Researcher: The target is a plant small ubiquitin-related modifier, or SUMO: MSGLTNQEEDKKPADQSAHINLKVKGQDGNEVFFRIKRSTQLKKLMNAYCDRQSVELNSIAFLFDGRRLRGEQTPDEVSLSFSLSICVK

The starting nanobody is: QVQLQESGGGLVQAGGSLRLSCAASGHTISFYNTGWFRQAPGKEREFVGAIDSDGDISSYADSVKDRFTISRDNAKNTVYLEMNNLKPEDTAVYYCAATDPYYGFPRDQGAYAYWGQGTQVTVSS

Co-folded model of the target and the binder:
Amino acid sequence: MSGLTNQEEDKKPADQSAHINLKVKGQDGNEVFFRIKRSTQLKKLMNAYCDRQSVELNSIAFLFDGRRLRGEQTPDEVSLSFSLSICVK
Amino acid sequence: QVQLQESGGGLVQAGGSLRLSCAASGHTISFYNTGWFRQAPGKEREFVGAIDSDGDISSYADSVKDRFTISRDNAKNTVYLEMNNLKPEDTAVYYCAATDPYYGFPRDQGAYAYWGQGTQVTVSS
Repeated sequence: MSGLTNQEEDKKPADQSAHINLKVKGQDGNEVFFRIKRSTQLKKLMNAYCDRQSVELNSIAFLFDGRRLRGEQTPDEVSLSFSLSICVK
Repeated sequence: QVQLQESGGGLVQAGGSLRLSCAASGHTISFYNTGWFRQAPGKEREFVGAIDSDGDISSYADSVKDRFTISRDNAKNTVYLEMNNLKPEDTAVYYCAATDPYYGFPRDQGAYAYWGQGTQVTVSS
């Protein structure tokens, strides 16, 4: 069991906050900063971003680590950490 | 219809912390998204940050990210602005404002229907 304990010591510290900080970066280089509960559906983030940038939700795609995010996912489900890149259609 | 009153302002030295309160009356604050704005002498009122009605998401101006946090306590009918690592350029009158959730929480002050009277924050060097 000592090897398993060593691997568990290599795990990142558990997030002690119910919220995480996110940065959404547009293709124009503009950045918008959010704080969101890890259990909140990402559609709230997507809508909030669109409100701030005055863009239509259906005209852009939200990408994390090269993967397209869906509104019904949560930060916990996709293991979001510190950065969210978007790509405008 | 909802009435807002800020409190908690004062004089603080640079590097210090303050927590502002935005107490609501007449209606529950939980029906509204809430924004914080500030106005320094001789400048236009600027967006500081906002939080949605459930407290699930907040957003911040670049100048205050990582230093300011917005939270809410619906049982106390109050929204808070916690300010850390304060700088002299944070000196301003701080206002809370509320808007219908259908409008999101835009940066534009014209989208907010209800406003408090403001509380002064002064950060000395």

With both chains numbered sequentially, rather than by an antibody scheme, where is the site?

Modeller: It spans the target's strand from Phe33 to Lys37, nearby His19 and Thr40, and a helix bearing Lys44, Leu45, Ala48, Asp51 and Arg52. The binder's CDR2 lies along the strand, and CDR3 meets the helix. All structures and outcomes here are model predictions, untested by experiment.

Researcher: What do the binder replacements Asp56Asn, Tyr103Phe and Arg107Asn do?

Modeller: This mutant is far inferior by the score, with no reliable pose. In CDR2, Asp56 forms salt bridges with the target's Lys37 and Lys44, which neutral asparagine cannot make. That may matter, though the CDR3 changes could contribute.

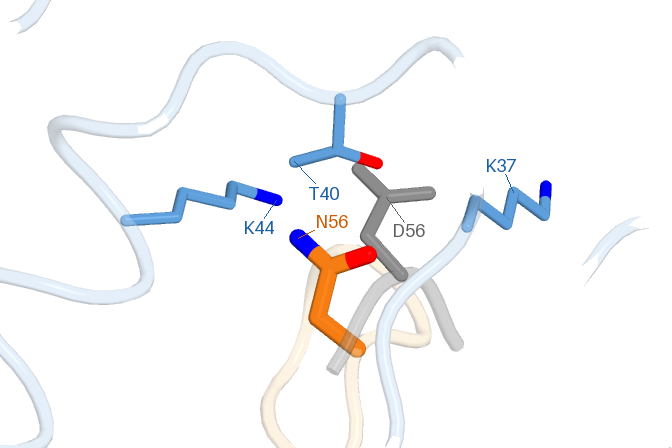
Asp56Asn is overlaid on the earlier pose near Lys37, Thr40 and Lys44, with the old side chain gray, the new orange and target residues blue. Throughout, dashed lines are the polar contacts of just the one model drawn; the text follows the consensus of the predictions, so the two can differ.

Researcher: And Asp56Glu, Ser59Asn and Gly104Ser?

Modeller: They come out far behind in the prediction, without a dependable placement. Glutamate keeps the charge but reaches farther, while asparagine might disturb Ser59's fit against the target's Phe34 and its hydrogen bond to Arg52.

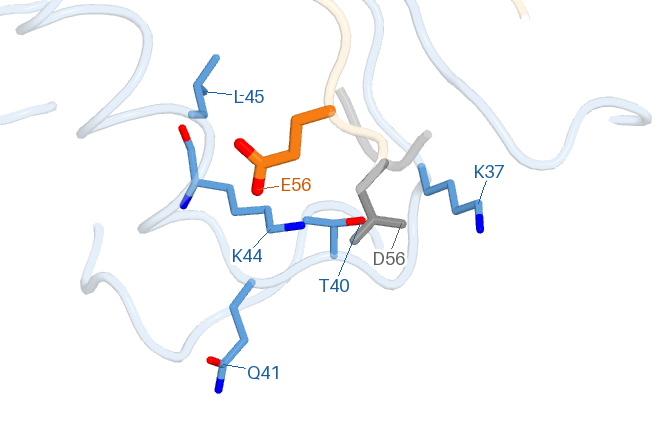
Asp56Glu is overlaid near the target's Lys37, Thr40 and Lys44.

Researcher: What about Asp56His, Gly104Ile and Phe105Leu?

Modeller: The mutant is predicted to bind far worse, and its position is uncertain. Histidine removes the acid facing the target's lysines, and leucine replaces a ring resting on its Ala48. The effects cannot be separated.

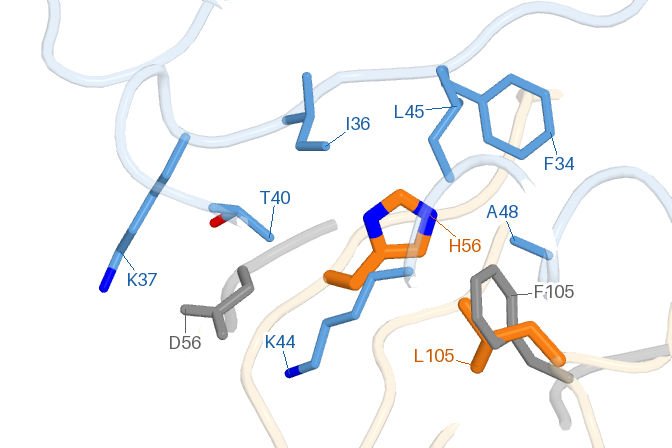
Asp56His and Phe105Leu are overlaid near the target's Lys37, Lys44 and Ala48.

Researcher: How do Ile57Asn, Ser58Asp and Arg107Asp fare?

Modeller: They are far inferior by the score, and no trustworthy pose emerges. Ile57 sits against the target's Phe34, Ile36 and Leu45, a hydrophobic patch that probably suits polar asparagine poorly.

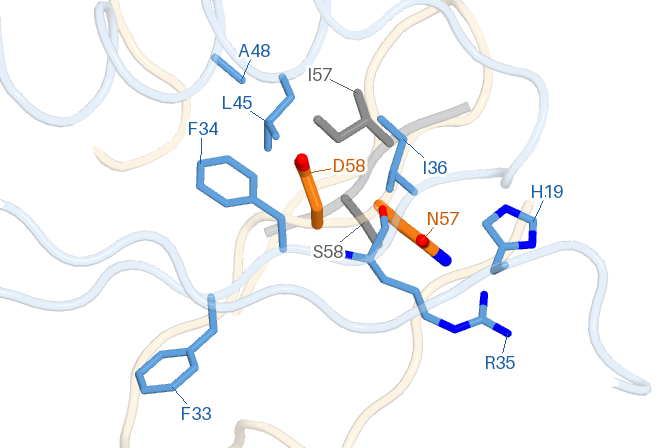
Ile57Asn and Ser58Asp are overlaid near the target's Phe34, Arg35, Ile36 and Leu45.

Researcher: What of Asp54Glu, Ile57Leu, Tyr102Ser and Arg107Asp?

Modeller: This mutant comes out far ahead in the prediction and becomes the best design so far. Glu54 keeps the salt bridge to the target's Lys44. Leu57 holds the hydrophobic patch and also touches Lys44. Asp107 still lies against the target's Arg52, but without arginine's like charge, plausibly easing repulsion. Position 102 has no lasting contact before or after. No single replacement can take the credit.

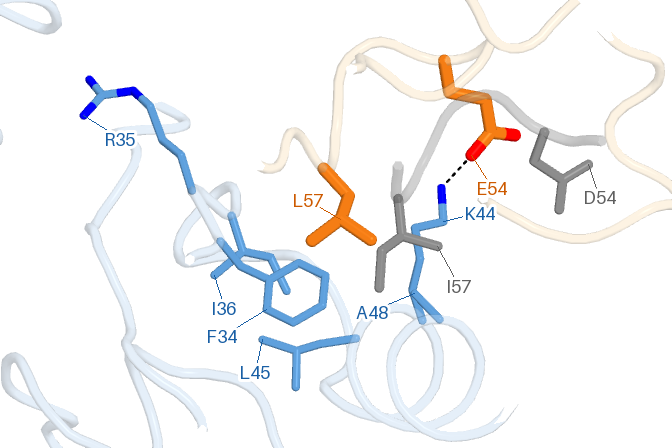
Ile57Leu and Asp54Glu appear with the target's Phe34, Ile36, Lys44 and Leu45.

Researcher: From that design, what about Gly55Phe, Leu57Asp and Gly104Ala?

Modeller: Binding is predicted to be far worse, with no settled pose. Aspartate would bury a charge in the hydrophobic patch, and a ring might crowd the turn where Gly55's backbone hydrogen-bonds to the target's His19.

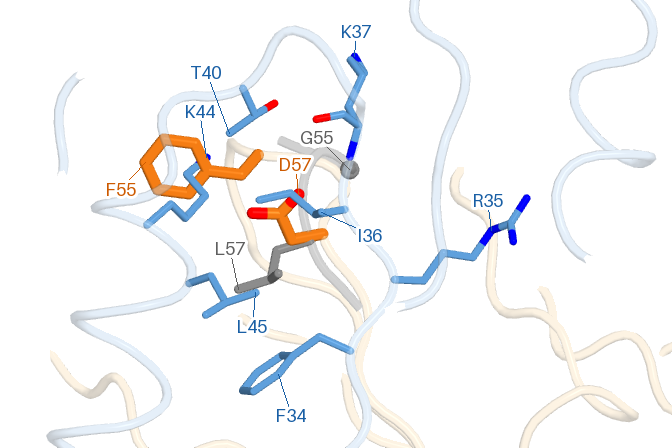
Leu57Asp and Gly55Phe are overlaid near the target's Phe34, Ile36 and Leu45.

Researcher: And Asp52Ser, Ser58Thr and Pro106Met?

Modeller: The mutant falls far behind in the prediction and docks differently. The binder's position 52 loses its salt bridge to the target's Lys44, and position 58 its backbone bond to Arg35. Where proline only grazed the target's Arg52, Met106 lies against Phe33 and Arg35 and makes a backbone bond to Phe33, apparently insufficient compensation.

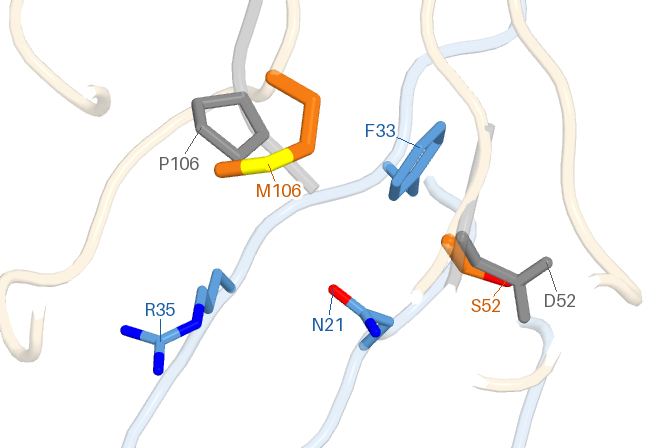
Pro106Met and Asp52Ser appear with the target's Asn21, Phe33 and Arg35, the old binder overlaid on the new pose.

Researcher: What happens with Thr34Val, Tyr103Leu and Phe105Leu?

Modeller: This mutant is superior by the score and is now the best design so far. Val34 in CDR1, like threonine, makes no steady target contact, while Leu103 newly brushes the target's Asp51. Leu105 keeps a backbone hydrogen bond to the target's Arg52 but loses the ring's packing against Phe34, Ala48 and Arg52. These contacts do not explain the gain.

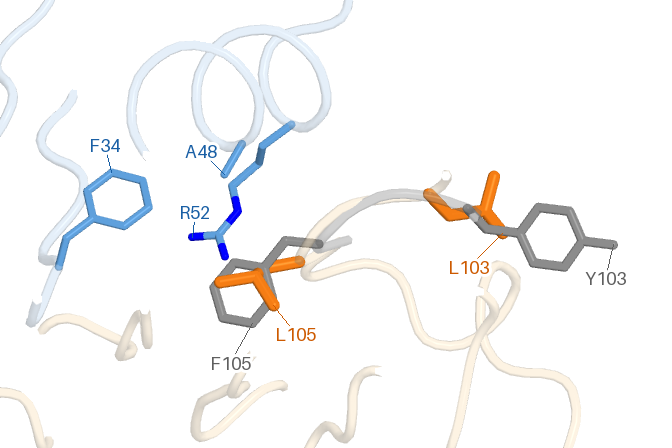
Phe105Leu and Tyr103Leu appear with the target's Phe34, Ala48 and Arg52.

Researcher: Building on that, how about Glu54Tyr, Gly55Phe and Ser102His?

Modeller: They are predicted to bind far worse, and the placement is unreliable. Tyrosine cannot reproduce Glu54's salt bridge with the target's Lys44, and phenylalanine may again strain the turn.

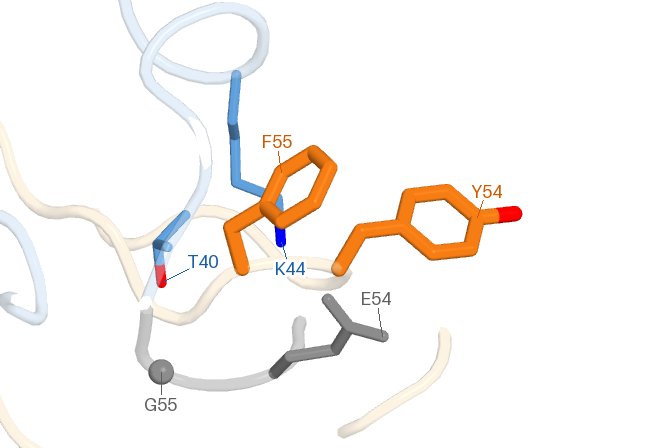
Glu54Tyr and Gly55Phe are overlaid near the target's Thr40 and Lys44.

Researcher: And Asp56Thr, Ser58Thr, Leu103Phe and Gly104Glu?

Modeller: That mutant is far inferior by the score. Both threonines keep their backbone bonds to the target's strand, but position 56 loses its salt bridge to Lys44, a plausible cost. Phe103 loses a light touch on the target's Asp51, while Glu104 settles against Asn47, Ala48 and Asp51, bringing like charges together.

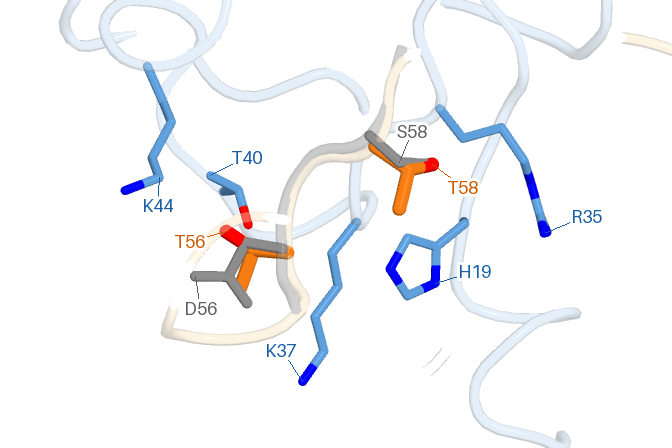
Asp56Thr and Ser58Thr appear with the target's Arg35, Lys37, Thr40 and Lys44.

Researcher: What do Asp52Gln, Leu57Val, Ser58Thr and Leu105Glu do?

Modeller: They come out far behind in the prediction, with no credible pose. Glutamine removes an acid paired with the target's Lys44, and shorter valine may underfill the hydrophobic patch.

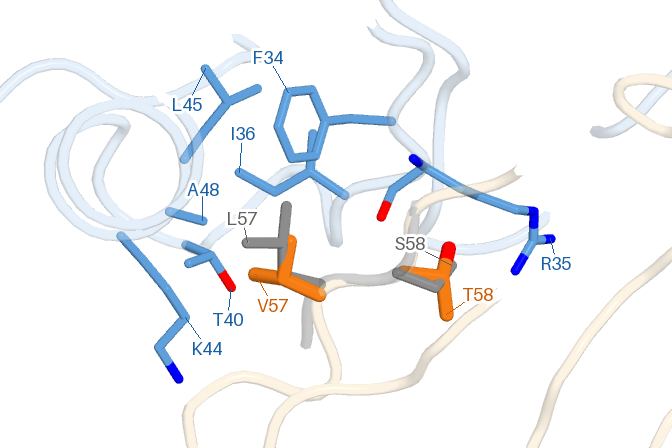
Leu57Val and Ser58Thr are overlaid near the target's Phe34, Arg35, Ile36 and Leu45.

Researcher: How about Asp56Trp, Ser58Gln and Gly104Leu?

Modeller: Predicted binding is far worse. The backbone bonds survive, and the new side chains lie against the target: Trp56 on Lys37, Gln58 on Arg35, and Leu104 on Asn47, Ala48 and Asp51. But position 56 loses the target's Thr40 and the Lys44 salt bridge, suggesting that added packing cannot replace charge pairing here.

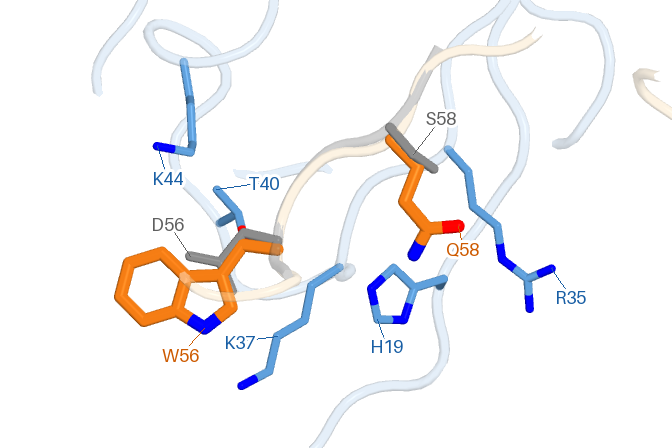
Asp56Trp and Ser58Gln appear with the target's Arg35, Lys37 and Lys44.

Researcher: And Asp56Trp with Leu57Phe, Ser59Leu and Asp107Tyr?

Modeller: By the score this is far inferior, and its pose is unresolved. It removes acids beside the target's Lys44 and Arg52, sacrifices Ser59's hydrogen-bonding hydroxyl, and may overfill the hydrophobic patch.

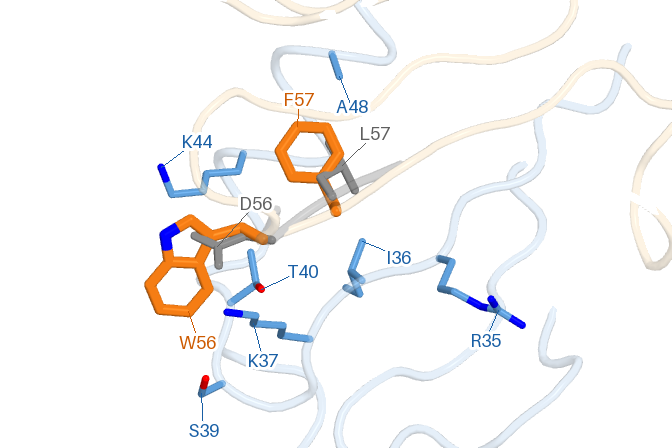
Asp56Trp and Leu57Phe appear with the target's Ile36, Lys37 and Lys44.

Researcher: What about Glu54Lys, Leu57Trp, Ser58Pro and Ser59Thr?

Modeller: The prediction puts them far behind, without a convincing placement. Lys54 would likely repel the target's Lys44, tryptophan may be too bulky, and proline lacks the backbone NH used in strand pairing.

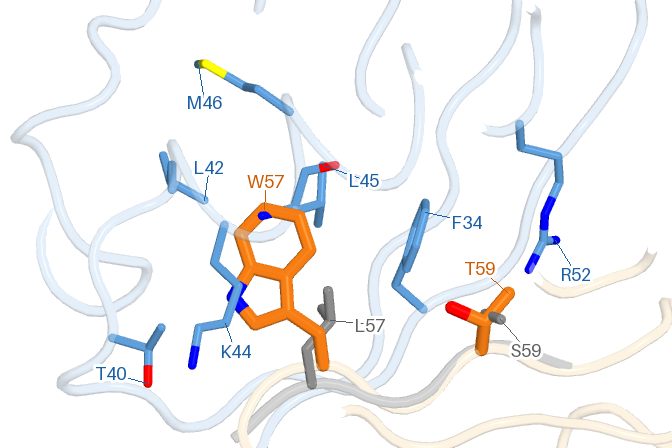
Leu57Trp and Ser59Thr are overlaid near the target's Phe34, Leu45 and Arg52.

Researcher: And Glu54Gln, Gly55Gln and Ser58Asn?

Modeller: This mutant is predicted to bind far worse, and its pose shifts. Gln55 and Asn58 keep their backbone bonds to the target's His19 and Arg35, with Asn58 adding packing. Gln54, however, only skims the target's Lys37 and Lys44, so the lost salt bridge is a likely contributor.

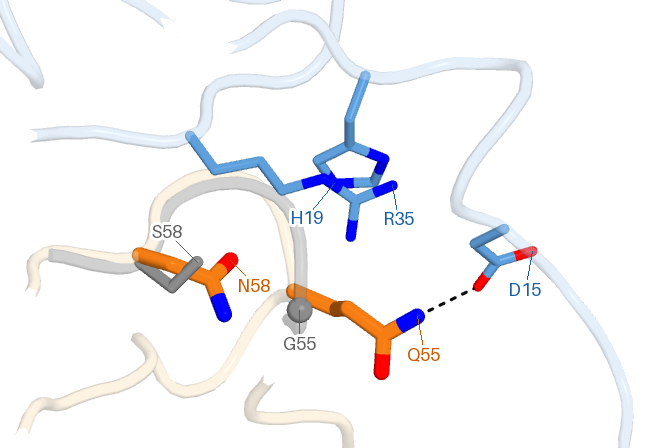
Ser58Asn and Gly55Gln appear with the target's Asp15, His19 and Arg35, the old binder overlaid on the new pose.

Researcher: What of Asp56Phe, Leu57Pro and Ser102Thr?

Modeller: They are far inferior by the score, with no firm pose. Phenylalanine removes an acid facing the target's Lys44, while proline could distort the strand and give up leucine's hydrophobic packing.

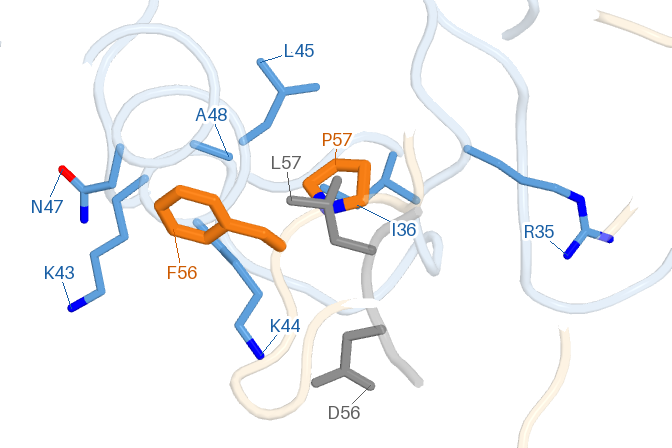
Asp56Phe and Leu57Pro are overlaid near the target's Ile36, Lys44 and Leu45.

Researcher: Which design is best overall?

Modeller: The one carrying Thr34Val, Asp54Glu, Ile57Leu, Tyr102Ser, Tyr103Leu, Phe105Leu and Arg107Asp. It comes out far ahead of the start in the prediction, with a confidently modelled interface: QVQLQESGGGLVQAGGSLRLSCAASGHTISFYNVGWFRQAPGKEREFVGAIDSEGDLSSYADSVKDRFTISRDNAKNTVYLEMNNLKPEDTAVYYCAATDPSLGLPDDQGAYAYWGQGTQVTVSS

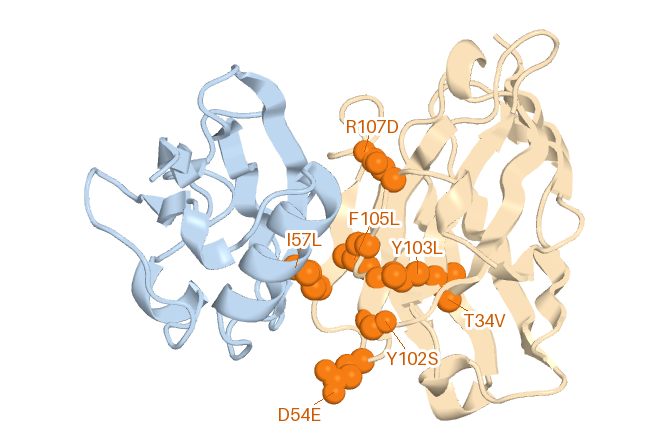
The final complex shows the target in pale blue, the binder in pale orange and the changed side chains as orange spheres.

Researcher: So what does this target want from a binder?

Modeller: The predictions favor a CDR2 with acids at 52, 54 and 56 around the target's Lys44, and a medium-sized hydrophobic residue such as Leu57 against its Phe34, Ile36 and Leu45. The binder's Asp56, Ser58 and framework Tyr60 pair through their backbones with the target's Lys37, Arg35 and Phe33, and small Gly55 bonds to its His19. Beside the target's Arg52, the favored design has Ser59's hydroxyl, Leu105's backbone and an acid at 107.

Because replacements come in groups, individual preferences remain inferences. Still, the predictions argue against removing the CDR2 acids, placing positive charge near the target's Lys44 or Arg52, putting polar or bulky residues at 57, and introducing proline into the paired strand.